A minibinder against a Crp/Fnr family transcriptional regulator

The target is a Crp/Fnr family transcriptional regulator from Acidithiobacillaceae.

Target sequence: MNSRERHFLRVLRKLGSAEQEQVLAFADFLKSRQQPEPAVAPQEPKMLPARDGETVVGAIKRLRESYAMLDAKAMLNDTSNLMSRHVVGGEAAESVIMELEKMFERHYQRYCGAPEDA

Starting binder sequence: SEVPFAMQGTILRFLVRAARTGDRREARELIRIGKEKHDNVAGLFELFKDEMEPEVARLIKRILEGLERLIRRLERES

Folding the sequences together gives this model.
Amino acid sequence: MNSRERHFLRVLRKLGSAEQEQVLAFADFLKSRQQPEPAVAPQEPKMLPARDGETVVGAIKRLRESYAMLDAKAMLNDTSNLMSRHVVGGEAAESVIMELEKMFERHYQRYCGAPEDA
Amino acid sequence: SEVPFAMQGTILRFLVRAARTGDRREARELIRIGKEKHDNVAGLFELFKDEMEPEVARLIKRILEGLERLIRRLERES
Repeated sequence: MNSRERHFLRVLRKLGSAEQEQVLAFADFLKSRQQPEPAVAPQEPKMLPARDGETVVGAIKRLRESYAMLDAKAMLNDTSNLMSRHVVGGEAAESVIMELEKMFERHYQRYCGAPEDA
Repeated sequence: SEVPFAMQGTILRFLVRAARTGDRREARELIRIGKEKHDNVAGLFELFKDEMEPEVARLIKRILEGLERLIRRLERES
């Protein structure tokens, strides 16, 4: 439970029963307005064509632009691991780029599934 | 398992191999490989430098400087 939730509960506990019910009713109302239907859809990836002879760095730049909704800090470790397969392991750029595309898509699918469905 | 440390280890092994070369054709090939590794590490750094911890960023800069010095040395000798 995070600090925001702890604060909310602290305030709630100091309210009388009637006020607690009103807060809960309003929370339920706001929750019911959050649609499981795609009235508010996740951002779509920007489709950018891969360039002929694309470098690993060029692909990372393209994929970050395509998936701009994904947090760059969250992508850093996985991106660095795949770059290391190229730099350290000597894996061909073509192969590493394919894995980069799969990795960004997996993060995008997680991003799509992360929003609460109500 | 820190990816910058794995890159540092590999680059260090590459630097040691390059320092021991006596063959001019091998030296030219090592220059090509070294520039490729440099460009990849530099590109990753430029794309993610704002997301990196300061110690990681400093380590990457040291790796890049080491590669640059080695490449210049090999170019001078070839």

All structures and binding effects here are computed, and only experiments could confirm them.

The first step, N40F, is predicted to render the binder far less potent at binding the target. In the starting design, N40 on the binder's second helix rests against target M83 and V87 and forms a hydrogen bond with target H86. With phenylalanine, no reliable bound arrangement emerges, which suggests that the site cannot accommodate a rigid ring. The starting design remains the running best.

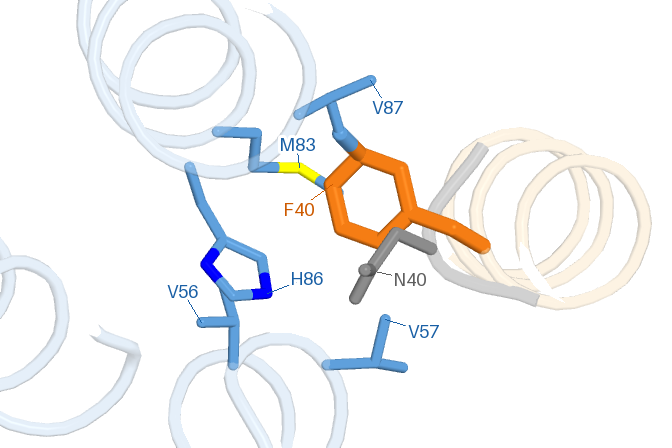
N40F beside target V56, V57, M83, H86 and V87, with the old side chain in gray, the new one in orange and target residues in blue. Only one of the repeated predictions is pictured each time, with dashes for its possible hydrogen bonds; the discussion ignores those that don't recur across predictions.

In silico, the K37I variant's affinity declines steeply relative to the running best. K37, on the binder's second helix, lies against target V87 and hydrogen-bonds to its backbone. Isoleucine has no side-chain donor and only grazes V87. Binder V3 and M7 also lose touch with target N81 and S84, respectively, so the lysine may help seat the first helix too.

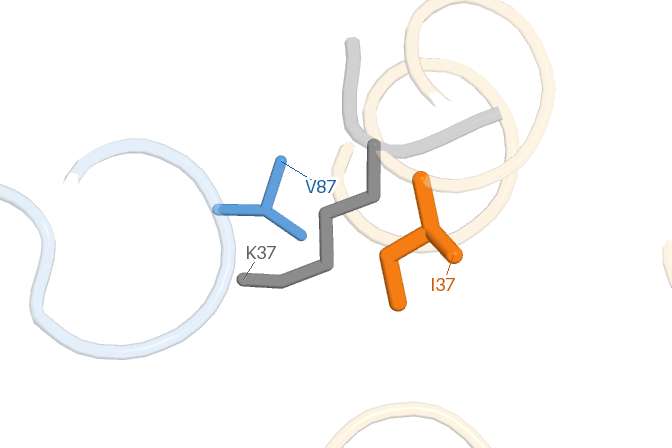
K37I beside target V87.

The predicted outcome of K37W is a less stable complex. Tryptophan, whose ring NH can act as a donor, keeps both the contact with target V87 and the hydrogen bond to its backbone. That may be why it costs less than isoleucine, although the contacts do not explain why it trails lysine.

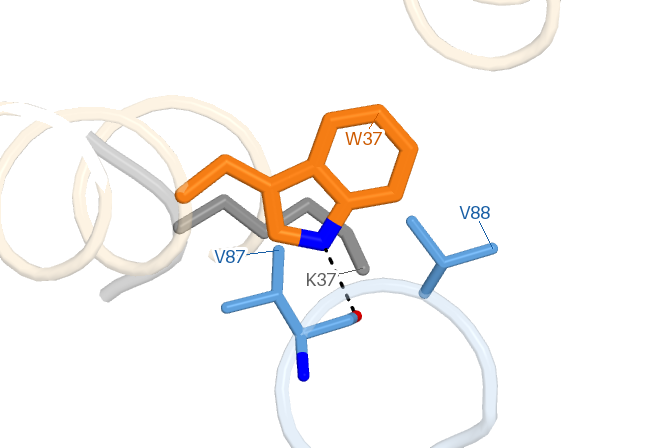
K37W beside target V87 and V88.

With L44R, the binder's modelled hold on the target loosens greatly. Binder L44 sits in the middle of the second helix's binding face, against target S80 and M83, and the arginine variant cannot be placed with confidence. Burying a long, charged side chain where leucine meets methionine is the likely problem.

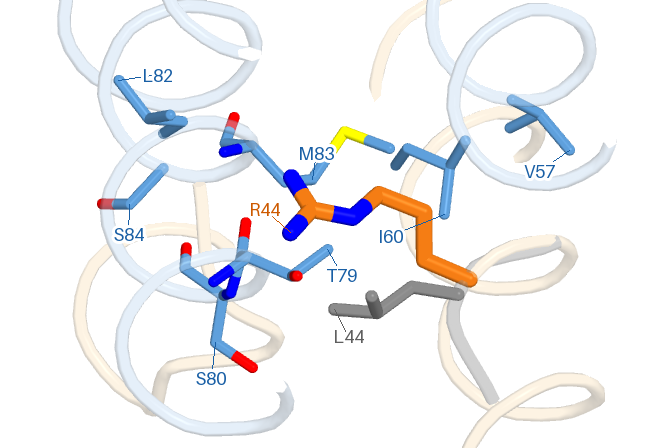
L44R laid onto the earlier design's pose, among target V57, I60, T79, S80, M83 and S84.

The computed affinity of the G43Y variant, set against the running best, comes out far behind. G43, on the binder's second helix, only brushes target V57, whereas tyrosine reaches V57, I60 and K61. Binder M7 gains target V87 and V88, but binder N40 loses V87, and binder L47 trades its packing against target I60 and K61 for R64. The ring appears to displace a leucine that already covers this patch well.

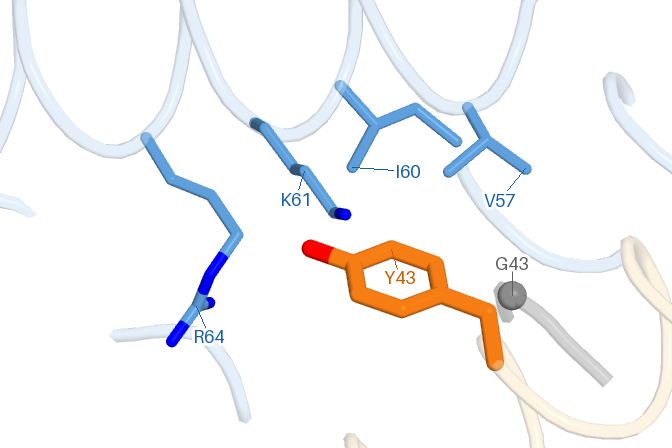
G43Y beside target V57, I60, K61 and R64.

Predicted binding with N40H worsens sharply. In place of asparagine's contacts with target M83, H86 and V87, there is no dependable binding mode. Histidine can form hydrogen bonds yet fares like phenylalanine, which points to shape more than polarity.

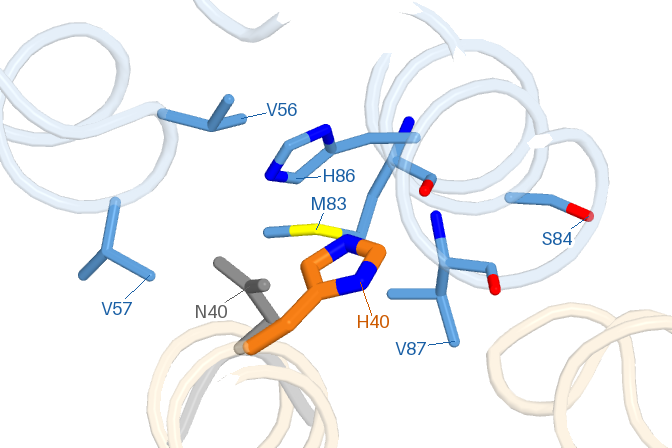
N40H laid onto the earlier design's pose, near target V56, V57, M83, H86 and V87.

V3T is expected to render the binder more potent at binding the target. V3, early in the binder's first helix, lies against target S80 and N81, while threonine only skims S80. Along the same helix, M7 gains contact with target V87 and T10 eases off target V88. Threonine is close to valine in size, and its hydroxyl plausibly suits these polar neighbours better than a methyl group, though no new hydrogen bond appears at this step. V3T is carried forward in the running best.

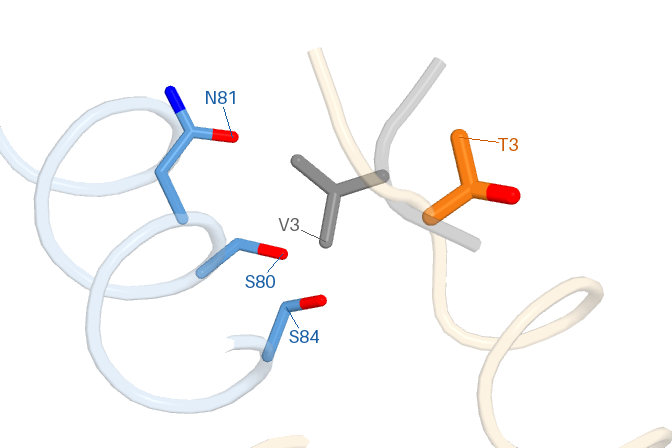
V3T beside target S80, N81 and S84.

In silico, the E51G variant's affinity falls far below that of the new running best. E51, at the end of the binder's second helix, leans on target A72 and K73, and glycine keeps only a faint contact with K73. Binder T3 and T10 pick up target N81 and V88, respectively, but binder M7 and V41 both lose target V87. Lost packing and glycine's tendency to fray helices may both contribute.

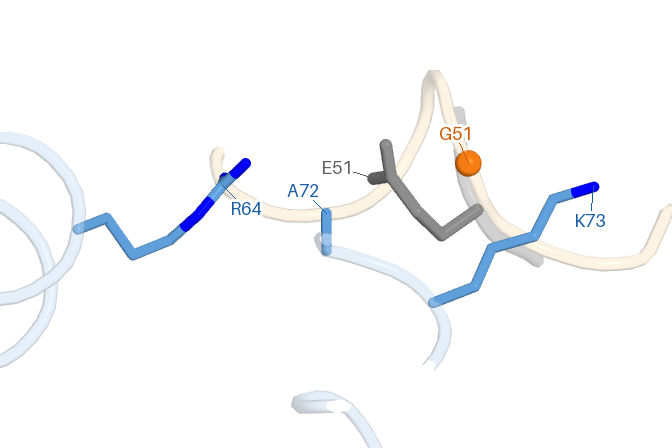
E51G beside target R64, A72 and K73.

The modelled outcome of T10A is a destabilized complex. T10, on the binder's first helix, lightly touches target V87 and V88. Alanine settles against V88, while binder V41 loses V87. The closer approach at one point may come at the expense of the second helix's fit.

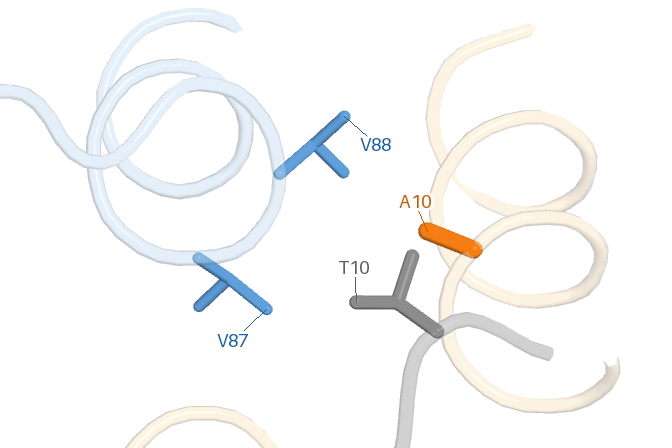
T10A beside target V87 and V88.

With M7W, the predicted hold on the target loosens markedly. M7, on the binder's first helix, spans target M83, S84 and V87. Tryptophan keeps these, adds target V88 and hydrogen-bonds to both the side chain and backbone of target S80, while binder V41 loses V87. The local gains do not account for the result, but a rigid ring may disturb neighbouring packing where a flexible methionine adapts.

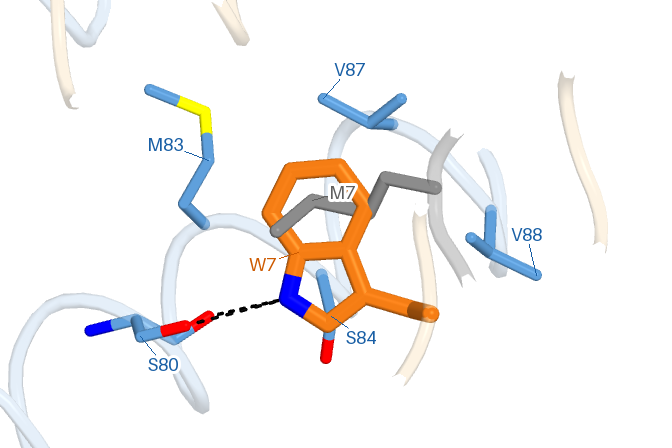
M7W among target S80, M83, S84, V87 and V88.

Set against the running best, the L47D variant's computed affinity comes out far behind. L47, on the binder's second helix, covers target I60 and K61, and its backbone hydrogen-bonds to target R64. Aspartate might seem a match for those basic residues, yet it yields no trustworthy complex. The site seems to need nonpolar coverage more than an opposite charge.

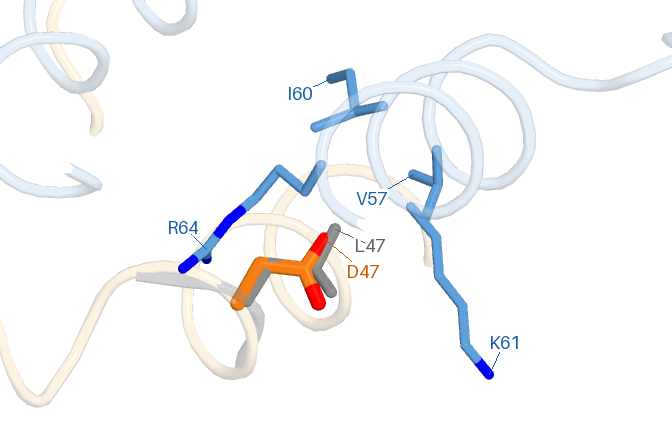
L47D laid onto the earlier design's pose, near target V57, I60, K61 and R64.

Binding with N40A is predicted to worsen greatly. Asparagine reaches target M83 and V87, whereas the alanine variant has no well-defined placement. A methyl group is probably too small to fill the space, so trimming this side chain serves no better than installing a ring.

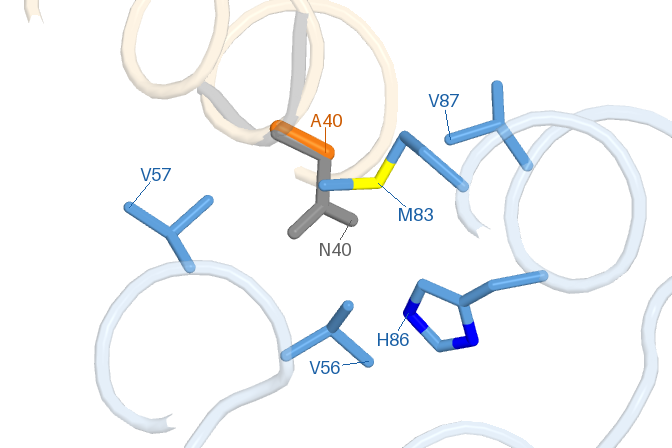
N40A beside target V56, V57, M83, H86 and V87.

D39E renders the binder far less potent in the prediction. D39, on the binder's second helix, makes only glancing contact with target V57, and so does glutamate. The edit keeps the charge and adds just a methylene group, and the contacts offer no explanation for so large a loss.

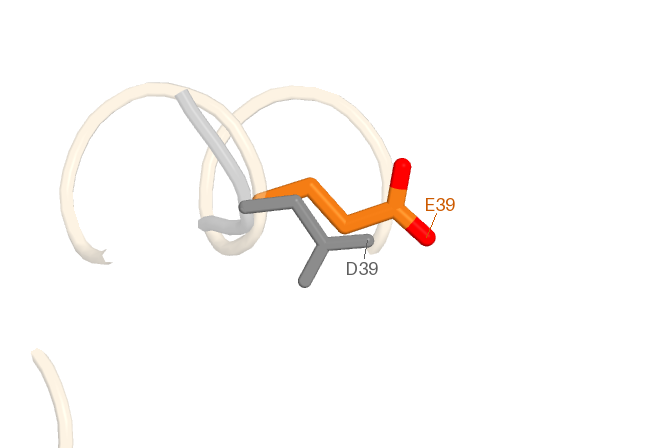
D39E, with no target residue near enough to be drawn.

In silico, the K37P variant's affinity drops steeply relative to the running best. Proline still meets target V87 but cannot donate lysine's hydrogen bond. Binder N40 moves from target V87 to V57, bonding to its backbone, and binder F48 loses target I60. The missing donor and proline's distortion of the helix probably act together.

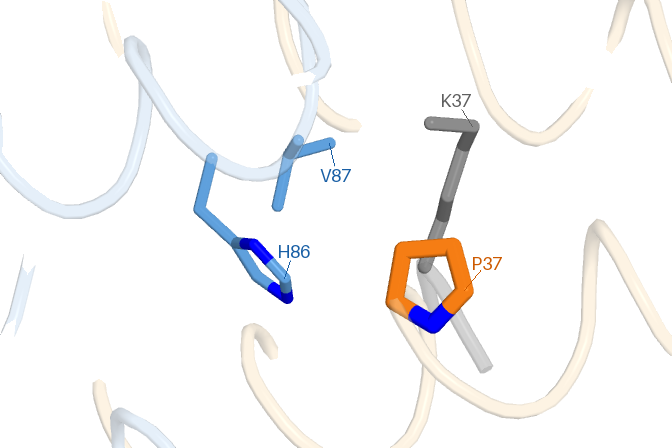
K37P beside target H86 and V87.

The computed outcome of K37F is a much less stable complex. Phenylalanine lies against target V87 and V88 without the backbone hydrogen bond. Binder T10 gains V88, while binder M7 and V41 lose V87. Isoleucine, proline and phenylalanine all lack a side-chain donor and all cost more than tryptophan, which supports a role for that bond.

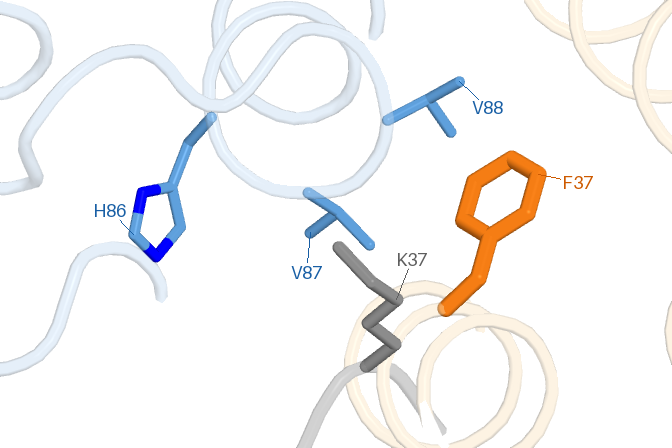
K37F beside target H86, V87 and V88.

With N40F, now made on the design carrying T3, the modelled hold again loosens greatly. Asparagine's packing against target M83 and V87 gives way to an uncertain binding mode. The change on the first helix apparently makes no room for a ring here.

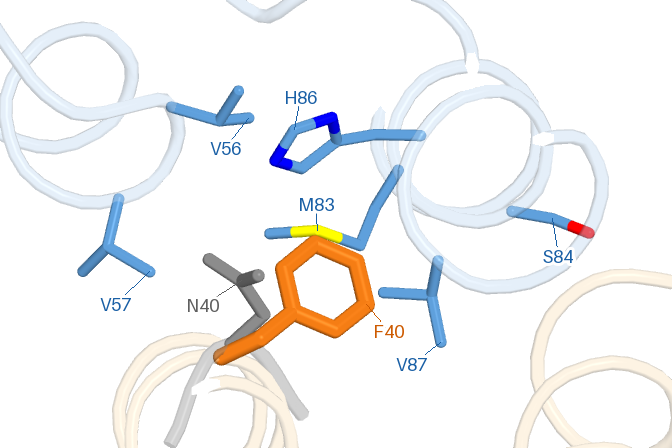
N40F laid onto the earlier design's pose, near target V56, V57, M83, H86 and V87.

The predicted affinity of the N40L variant comes out ahead of the running best. Leucine keeps asparagine's contacts with target M83 and V87 and adds target V57. Binder T10 regains target V88, while binder E51 comes near the like-charged target D71. Leucine branches at the same carbon as asparagine, so it likely fits the same space while offering a nonpolar surface to nonpolar neighbours. N40L joins V3T in the running best.

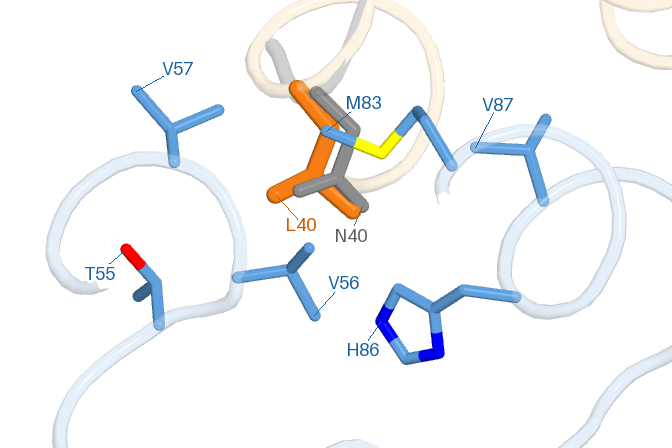
N40L among target T55, V56, V57, M83, H86 and V87.

Computed binding with L40V worsens sharply. Valine touches target V57, M83 and V87, as leucine does, and adds target H86, but binder L44 loses target S80. Being shorter and branched next to the backbone, valine may fill the site less well and support the helix less, despite touching more neighbours.

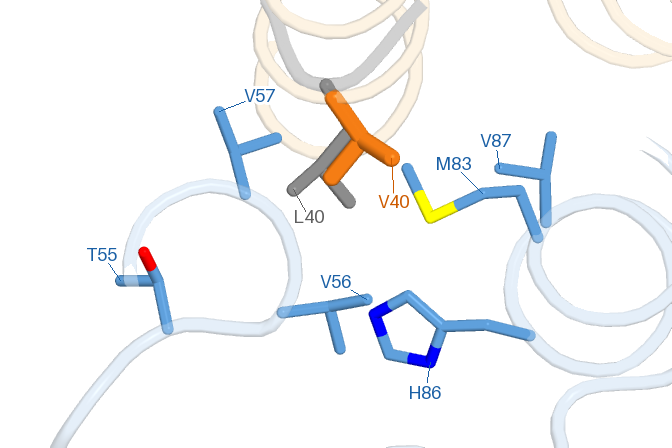
L40V among target T55, V56, V57, M83, H86 and V87.

L47N is predicted to render the binder far less potent. Asparagine still meets target I60 and K61, but the hydrogen bond from the binder's backbone to target R64 gives way to one with the backbone of K61. As with aspartate, a polar group seems a poor cover for I60. The choice between leucine and asparagine thus goes the same way at binder positions 40 and 47.

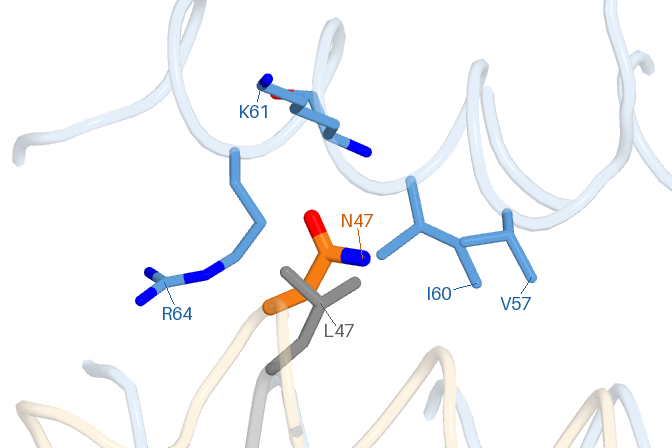
L47N beside target V57, I60, K61 and R64.

The best design overall carries V3T and N40L. It is predicted to bind far better than the starting design, and its interface is modelled with confidence.

Final binder sequence: SETPFAMQGTILRFLVRAARTGDRREARELIRIGKEKHDLVAGLFELFKDEMEPEVARLIKRILEGLERLIRRLERES

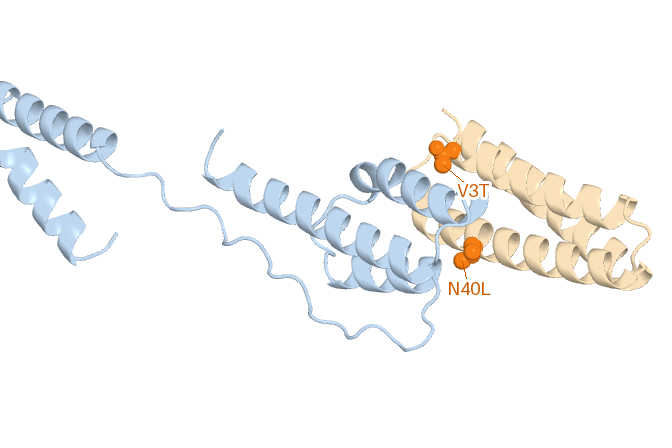
The whole final complex, with the target in pale blue, the binder in pale orange and the side chains changed by V3T and N40L as orange spheres.

The predictions favor a binder that lays well-fitted nonpolar side chains along this target's helices. On the binder's second helix, L40 bridges target V57, M83 and V87, L44 covers target S80 and M83, and L47 covers target I60 and K61. Binder F48 lies among target I60, R64, M75, L76 and T79, while binder V41 and M52 meet target V87 and L76, respectively, though no edit tests these three positions. At the ends of this strip, the predictions favor lysine at binder position 37, donating a hydrogen bond to the backbone of target V87, and glutamate over glycine at position 51.

On the binder's first helix, they favor a flexible methionine at position 7, across target M83, S84, V87 and V88, and small polar threonines at positions 3 and 10. In the final model, binder T3 rests on target S80 and hydrogen-bonds to N81, and binder T10 meets target V88.

The predictions disfavor rings or undersized side chains at binder position 40, arginine at 44, polar residues at 47, bulky aromatics at 7 and 43, loss of the donor at 37 and, for unclear reasons, glutamate at 39. Added contacts alone are a poor guide, since several edits that gain them also dislodge a neighbour and are predicted to weaken binding.